# An antibody Fv against bacterial N-acetylglutamate synthase

A lysine on a strand of bacterial N-acetylglutamate synthase stood out in this site, with three heavy-chain side chains of the starting antibody gathered around it. All structures and changes in binding described here were computed, not measured.

Target sequence: MNYQGKSFRPISNSDNGETSEETLFHYQQEGNILTCEYAGGKIIKGHLIGLVDREGKINMRYHQVNTSGELMTGICHSVPEKMENGKIRLHETWQWTSGDQSKGNSVLEEI

Starting Fv: VH: EVQLVESGGGLVQPGGSLRLSCAASGFTIEDYYMDWVRQAPGKGLEWVADVNILEGLTIYNQRFKGRFTLSVDRSKNTLYLQMNSLRAEDTAVYYCARREPGFSELFYWGQGTLVTVSS VL: DIQMTQSPSSLSASVGDRVTITCKASQDIKQFFAWYQQKPGKAPKLLIYSASSLHTGVPSRFSGSGSGTDFTLTISSLQPEDFATYYCQQASSQPYTFGQGTKVEIK

This is the structural model for those sequences.
Amino acid sequence: MNYQGKSFRPISNSDNGETSEETLFHYQQEGNILTCEYAGGKIIKGHLIGLVDREGKINMRYHQVNTSGELMTGICHSVPEKMENGKIRLHETWQWTSGDQSKGNSVLEEI
Amino acid sequence: EVQLVESGGGLVQPGGSLRLSCAASGFTIEDYYMDWVRQAPGKGLEWVADVNILEGLTIYNQRFKGRFTLSVDRSKNTLYLQMNSLRAEDTAVYYCARREPGFSELFYWGQGTLVTVSS
Amino acid sequence: DIQMTQSPSSLSASVGDRVTITCKASQDIKQFFAWYQQKPGKAPKLLIYSASSLHTGVPSRFSGSGSGTDFTLTISSLQPEDFATYYCQQASSQPYTFGQGTKVEIK
């Protein structure tokens, strides 16, 4: 699966996450390497890099500055589901590697 | 077929220690989040801890205040729960469980192993 | 910690009855929520994940609904094998907490 030029909107996130439906992800992909810069919700500026496998699963590292001025880092594992309309839903499990190191879940859908 | 087999339960005195094992087959544990959940006799379920084995990231239920520790033997495809300073209220059946990628719900469960903490 | 409160704590019903069990979360957990079935002497078994998604192999008489704080498990036509205790769980944030359980007894 290739995410190049695909855009995603958060549908839900655990309360300890920082995204909102305003946090849009415009993915760039070259080979199996995925990148994205993002902002919105509690995020002033964020960046992620990830590896995409043959099934379209993404293993990501992210870092971002939040609206409290804190530098946050984390990991995210993203799993694609093809919806009936042919667009992609991403199921994500994530964990902060900064702060309290808590875990959470999120769902994104292709715009 | 996914299988999880817990072992190492038994009778232990208060203040003692016990190590539980969860032997996995049908999958490689390194690829998954795995959990321990316990159930006191006649009571409900209580989440103990989880681990993402590939990343080495573990979260514990703070109720146990550092008495419990997870470890992994990748060569045996086995997850361990080390329990120290055991108390009567730790008497329970201990289950291991596996999540599916992208989800935090518990899709597969072992049969459990009984730990009894009694004088 | 997020408290999960199930209702009722127990019920008795006849084969063929429609059974409804509810679970309320103390804060918004979105759809990060599961239902489990546990028979005496057995491990819990996943029925419903993501509030409404049926796990593979679970009979279609089971359904889940809700999001946010209020969740419902429905058994549309109770069968003898559905005698069990049912648990809800939030999977939104640690510690992942369970409801106290609902025991379903067959008349």

H: marks heavy-chain residues, L: marks light-chain residues, and target residues have no prefix. Numbering runs sequentially along each chain. The starting Fv was the first lead.

## 1. H:Gly102→Ser and H:Phe103→Met

In CDR-H3, H:Gly102 grazed the strand around Thr93 and H:Phe103 rested on His91. Against the current lead, the variant lost heavily on predicted affinity. It had no reliable pose. Serine may have crowded the strand, or methionine may have matched histidine less well than a flat ring.

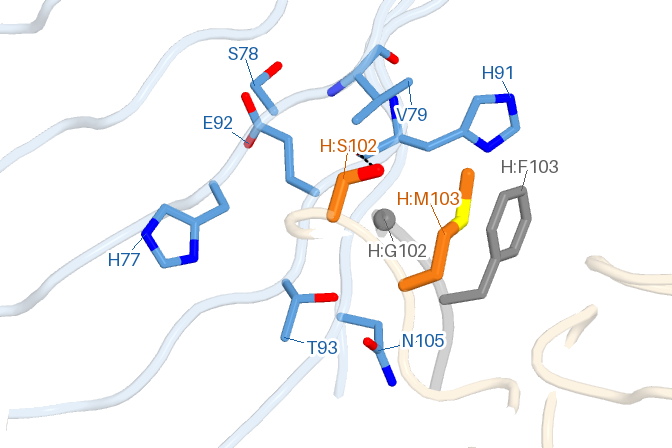
H:Gly102→Ser and H:Phe103→Met near His91 and Thr93, with old side chains gray, new ones orange and target residues blue. The close-ups each come from a single predicted structure, whose polar contacts are dashed; some don't hold up in repeat predictions, and the text doesn't count them.

## 2. H:Val51→Glu and H:Pro101→Glu

H:Val51 (CDR-H2) only brushed Lys103, and H:Pro101 (CDR-H3) brushed Lys57 and Val79. With both glutamates in the sequence, predicted affinity was far lower. No dependable complex emerged. Lysines were nearby, but either charge may have been poorly placed to pair with them.

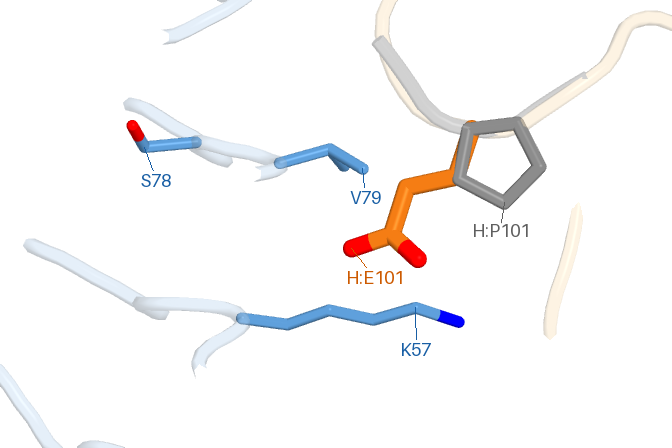
H:Pro101→Glu, overlaid on the earlier pose, near Lys57 and Val79.

## 3. H:Ser104→Ala and L:Ser92→Tyr

H:Ser104 (CDR-H3) hydrogen-bonded to Asn105, and the backbone of L:Ser92 (CDR-L3) to Ser14. Computationally, this variant bound very unfavorably compared with the current lead. Its placement was uncertain. Alanine lacks the bonding hydroxyl, while tyrosine may have disturbed CDR-L3.

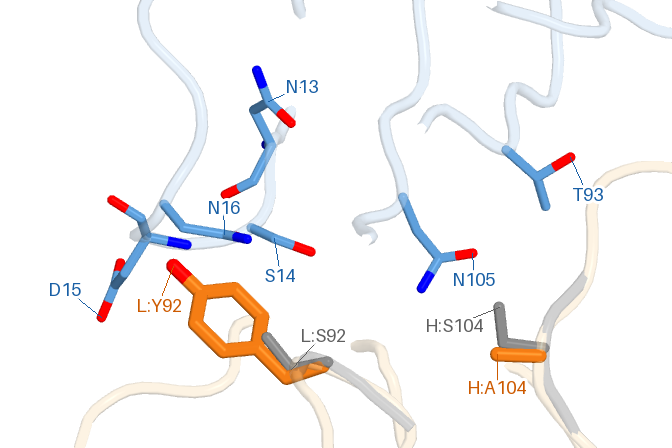
H:Ser104→Ala and L:Ser92→Tyr, overlaid on the earlier pose, near Asn105 and Ser14.

## 4. H:Asn52→Asp and H:Glu55→Leu

In CDR-H2, H:Asn52 skimmed Ile75, His77 and Lys103. H:Glu55 formed a salt bridge with Arg61, lay against Ile75 and hydrogen-bonded to His77. As I read the prediction, the pair was a large loss for binding. No pose was trustworthy. Leucine cannot make either polar contact, though the aspartate may share the blame.

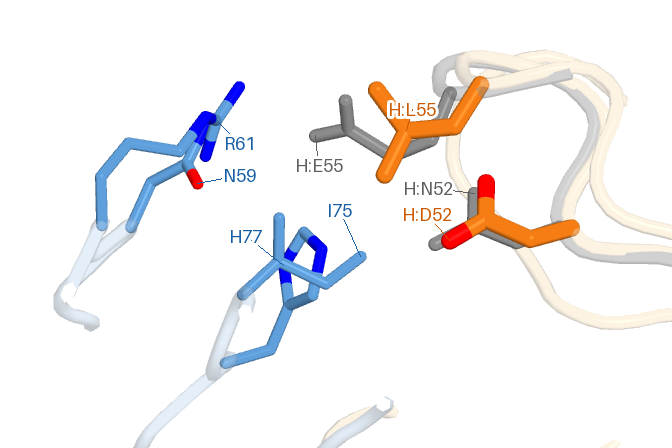
H:Asn52→Asp and H:Glu55→Leu near Arg61, Ile75 and His77.

## 5. H:Glu55→Asp and L:Ser92→Gly

These mutations shortened the partners of Arg61 and Ser14, respectively. Of the two designs, the better predicted binder was the current lead, by far. The variant found no convincing pose. Aspartate kept the charge but perhaps lacked the reach, and glycine may have loosened CDR-L3.

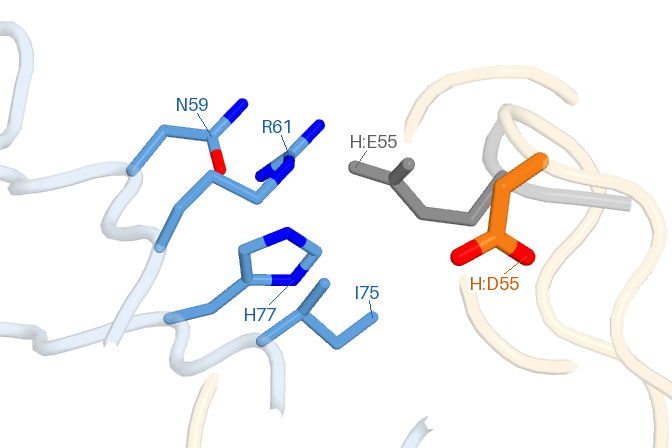
H:Glu55→Asp, overlaid on the earlier pose, near Arg61 and His77.

## 6. H:Asp50→Trp

H:Asp50 (CDR-H2) lay against Lys103 and formed a salt bridge with it. Following this mutation, the target was predicted to be bound far worse than by the current lead. The model gave no reliable complex. Tryptophan probably both removed the lysine's countercharge and crowded it.

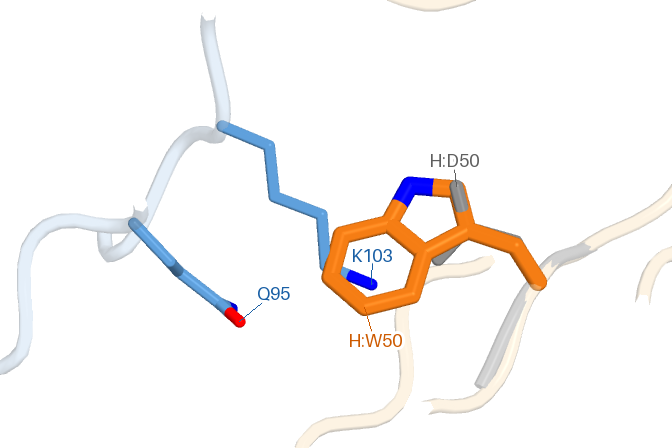
H:Asp50→Trp, overlaid on the earlier pose, near Gln95 and Lys103.

## 7. L:Lys30→Gly and L:Phe32→Ile

In CDR-L1, L:Lys30 touched Ser12, hydrogen-bonded to the Asn13 backbone and paired with Asp15. L:Phe32 covered Asn13, Asn105 and Ser106. Against the current lead, the variant lost badly on predicted affinity. Its pose was unresolved, plausibly because a charged anchor and a broad ring disappeared together.

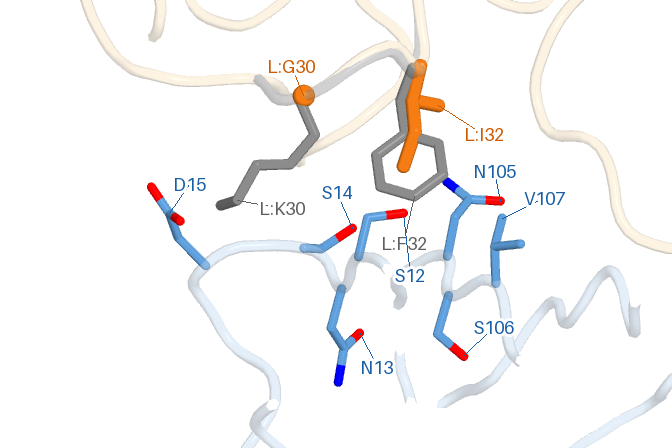
L:Lys30→Gly and L:Phe32→Ile, overlaid on the earlier pose, near Asn13, Asp15 and Asn105.

## 8. H:Tyr33→Leu and L:Ser92→Trp

H:Tyr33 (CDR-H1) leaned on Lys103, while L:Ser92 held Ser14 through its backbone. With these mutations in place, expected affinity was much lower. No credible pose formed. The lysine may need an aromatic neighbor, or CDR-L3 may depend on serine here, although L:Ser92 was never changed alone.

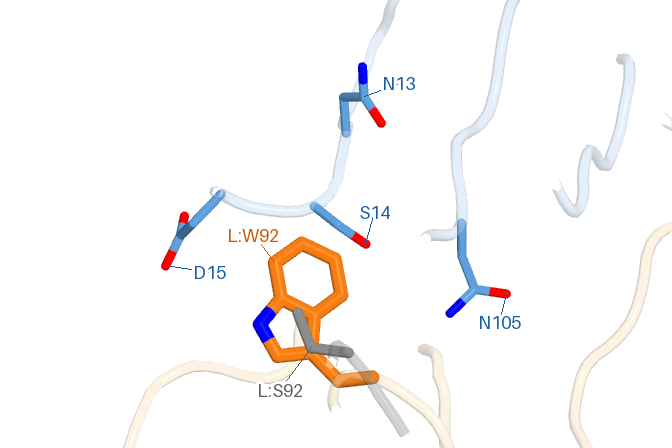
L:Ser92→Trp near Asn13, Ser14 and Asp15.

## 9. H:Ile29→Leu and L:Ser93→Asn

Neither H:Ile29 (CDR-H1) nor L:Ser93 (CDR-L3) had a steady target contact. Computationally, the variant bound favorably compared with the current lead, and replaced it. L:Asn93 hydrogen-bonded to Asn16, L:Ser92 gained a bond to Ser14, and H:Leu29 made no lasting contact. The longer amide may have helped engage this polar loop, but its effect was not isolated.

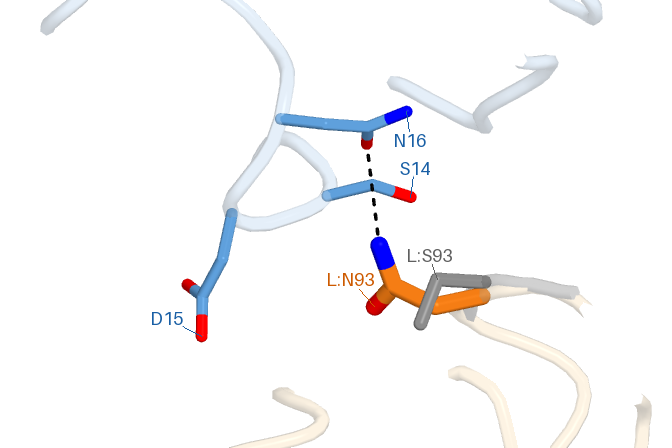
L:Ser93→Asn near Ser14, Asp15 and Asn16.

## 10. H:Leu57→Phe and L:Asn93→Ser

H:Leu57 (CDR-H2) sat against Ile75 and Gln95, and L:Asn93 bonded to Asn16. To my eye, the pair was a large predicted loss for binding. H:Phe57 kept those contacts and added Thr97, but the restored serine lost Asn16 and merely brushed Lys103. The missing bond or an awkward ring could have outweighed the extra packing.

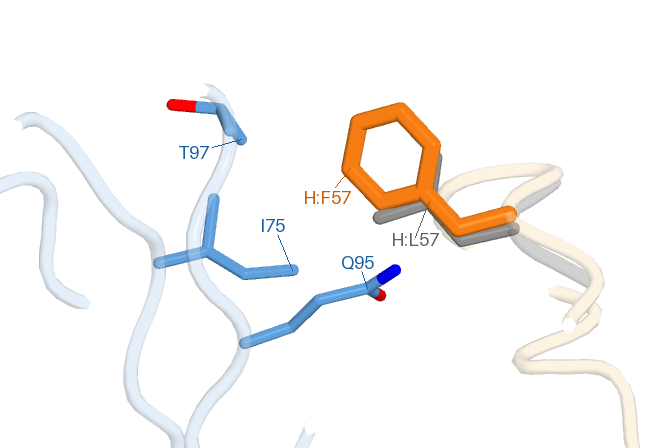
H:Leu57→Phe near Ile75, Gln95 and Thr97.

## 11. L:Lys30→Ser

This mutation shortened the lysine that engaged Ser12, Asn13 and Asp15. Between variant and current lead, the lead was much the better predicted binder. The variant could not be placed reliably. Serine, like glycine earlier, lacks the length and charge to pair with Asp15, and here no second mutation clouded the result.

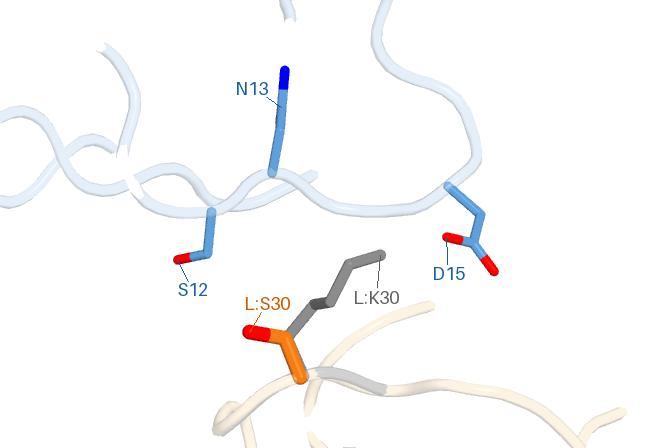
L:Lys30→Ser, overlaid on the earlier pose, near Ser12, Asn13 and Asp15.

## 12. H:Val51→Glu and L:Gln94→Tyr

H:Val51 grazed Lys103, and L:Gln94 (CDR-L3) grazed Ser102 and Lys103. Following these mutations, modelled binding was far worse than for the current lead. No dependable pose remained, and such faint contacts explain little. H:Glu51 appeared in two poor variants and may disturb CDR-H2, but was never tested alone.

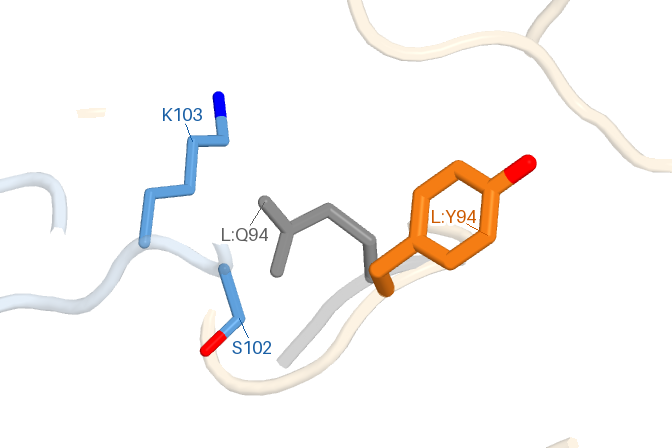
L:Gln94→Tyr near Ser102 and Lys103.

## 13. H:Pro101→Leu and L:Ile29→Val

H:Pro101 skimmed Lys57 and Val79, while L:Ile29 (CDR-L1) had no steady target contact. Against the current lead, the variant won on predicted affinity and took its place. H:Leu101 packed against His77, L:Val29 made no lasting contact, and L:Ser92 lost its added bond to Ser14. Nonpolar packing, which the earlier glutamate would supply poorly, may have helped, though the two mutations were not separated.

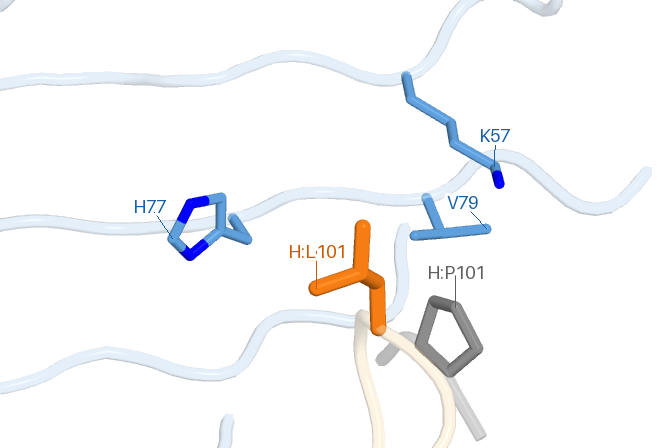
H:Pro101→Leu near Lys57, His77 and Val79.

## 14. H:Arg99→Glu

H:Arg99 (CDR-H3) had no steady contact with the target. Once glutamate was in the sequence, predicted affinity was far higher, and the variant became the lead. H:Glu99 formed a salt bridge with Lys103. H:Tyr33 gained packing on Thr93 and Gln95 and a hydrogen bond to Gln95, while H:Asp50 and H:Ile59 stopped packing against the lysine. The charge reversal probably turned repulsion of Lys103 into attraction.

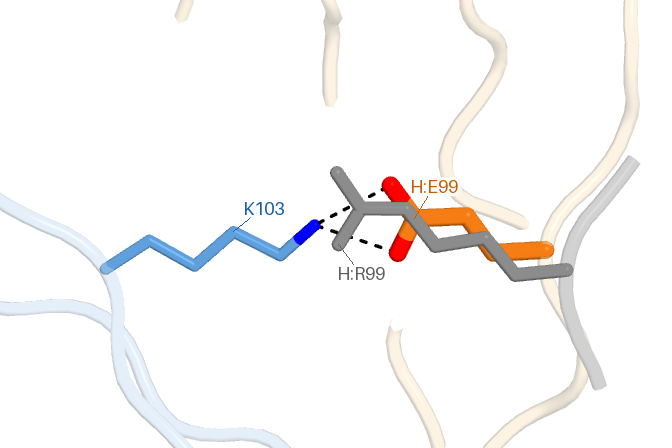
H:Arg99→Glu near Lys103.

## 15. H:Leu57→Ile and H:Ser104→Asp

H:Leu57 now rested on Gln95 and Gln101, and H:Ser104 bonded to Asn105. Computationally, the variant bound unfavorably compared with the current lead. H:Ile57 kept the same partners. H:Asp104 bonded to Thr93 and Asn105, packed against Asn105 and paired with Lys103. However, H:Ile59 lost contact with Ser102, and L:Ala91 lost its backbone bond to Asn105. A third acid at the lysine may have displaced neighbors, or isoleucine's branching may have fitted poorly.

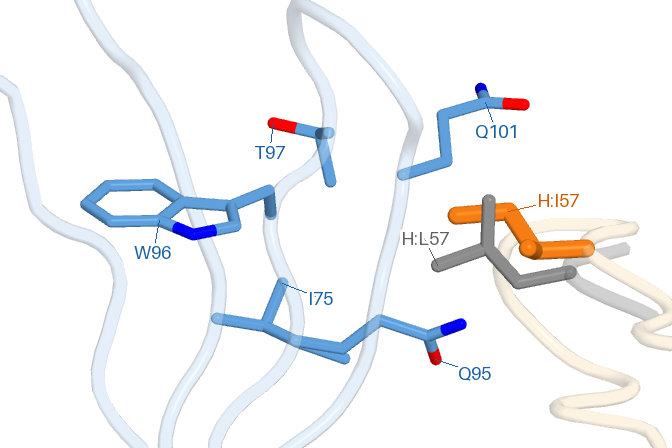
H:Leu57→Ile near Gln95 and Gln101.

## The final design

Variant 14 was the best overall, with a confidently modelled interface and far better predicted binding than the start. It carried H:Ile29→Leu, H:Arg99→Glu, H:Pro101→Leu, L:Ile29→Val and L:Ser93→Asn.

Final Fv: VH: EVQLVESGGGLVQPGGSLRLSCAASGFTLEDYYMDWVRQAPGKGLEWVADVNILEGLTIYNQRFKGRFTLSVDRSKNTLYLQMNSLRAEDTAVYYCAREELGFSELFYWGQGTLVTVSS VL: DIQMTQSPSSLSASVGDRVTITCKASQDVKQFFAWYQQKPGKAPKLLIYSASSLHTGVPSRFSGSGSGTDFTLTISSLQPEDFATYYCQQASNQPYTFGQGTKVEIK

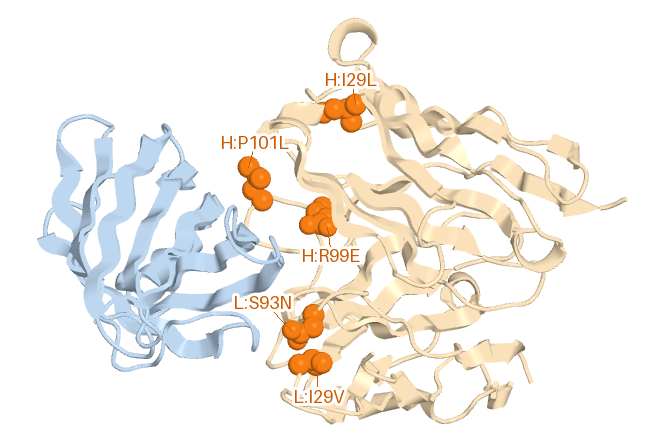
The final complex, with the target pale blue, the binder pale orange and side chains that differ from the start as orange spheres.

## What the target wants

The predictions favored two acids, H:Asp50 and H:Glu99, at Lys103, with H:Tyr33, L:Gln94 and L:Tyr96 around it. They also favored a long, positive L:Lys30 facing Asp15. Single mutations supported these three charged positions directly.

Evidence elsewhere came from paired mutations. It favored a long acid, H:Glu55, at Arg61, and aromatic rings at H:Phe103 for His91 and L:Phe32 for Asn13 and Asn105. Leucine suited H:57 against Gln95 and H:101 against His77. Small residues suited H:Gly102 beside Thr93, H:Ser104 at Asn105 and L:Ser92 at Ser14. L:Asn93 was retained, although its bond to Asn16 was not among the final contacts.

The predictions argued against arginine at H:99, tryptophan at H:50 and shortening L:Lys30. More tentatively, they disfavored glutamate at H:51 or H:101, bulk at L:92 and a third acid at Lys103.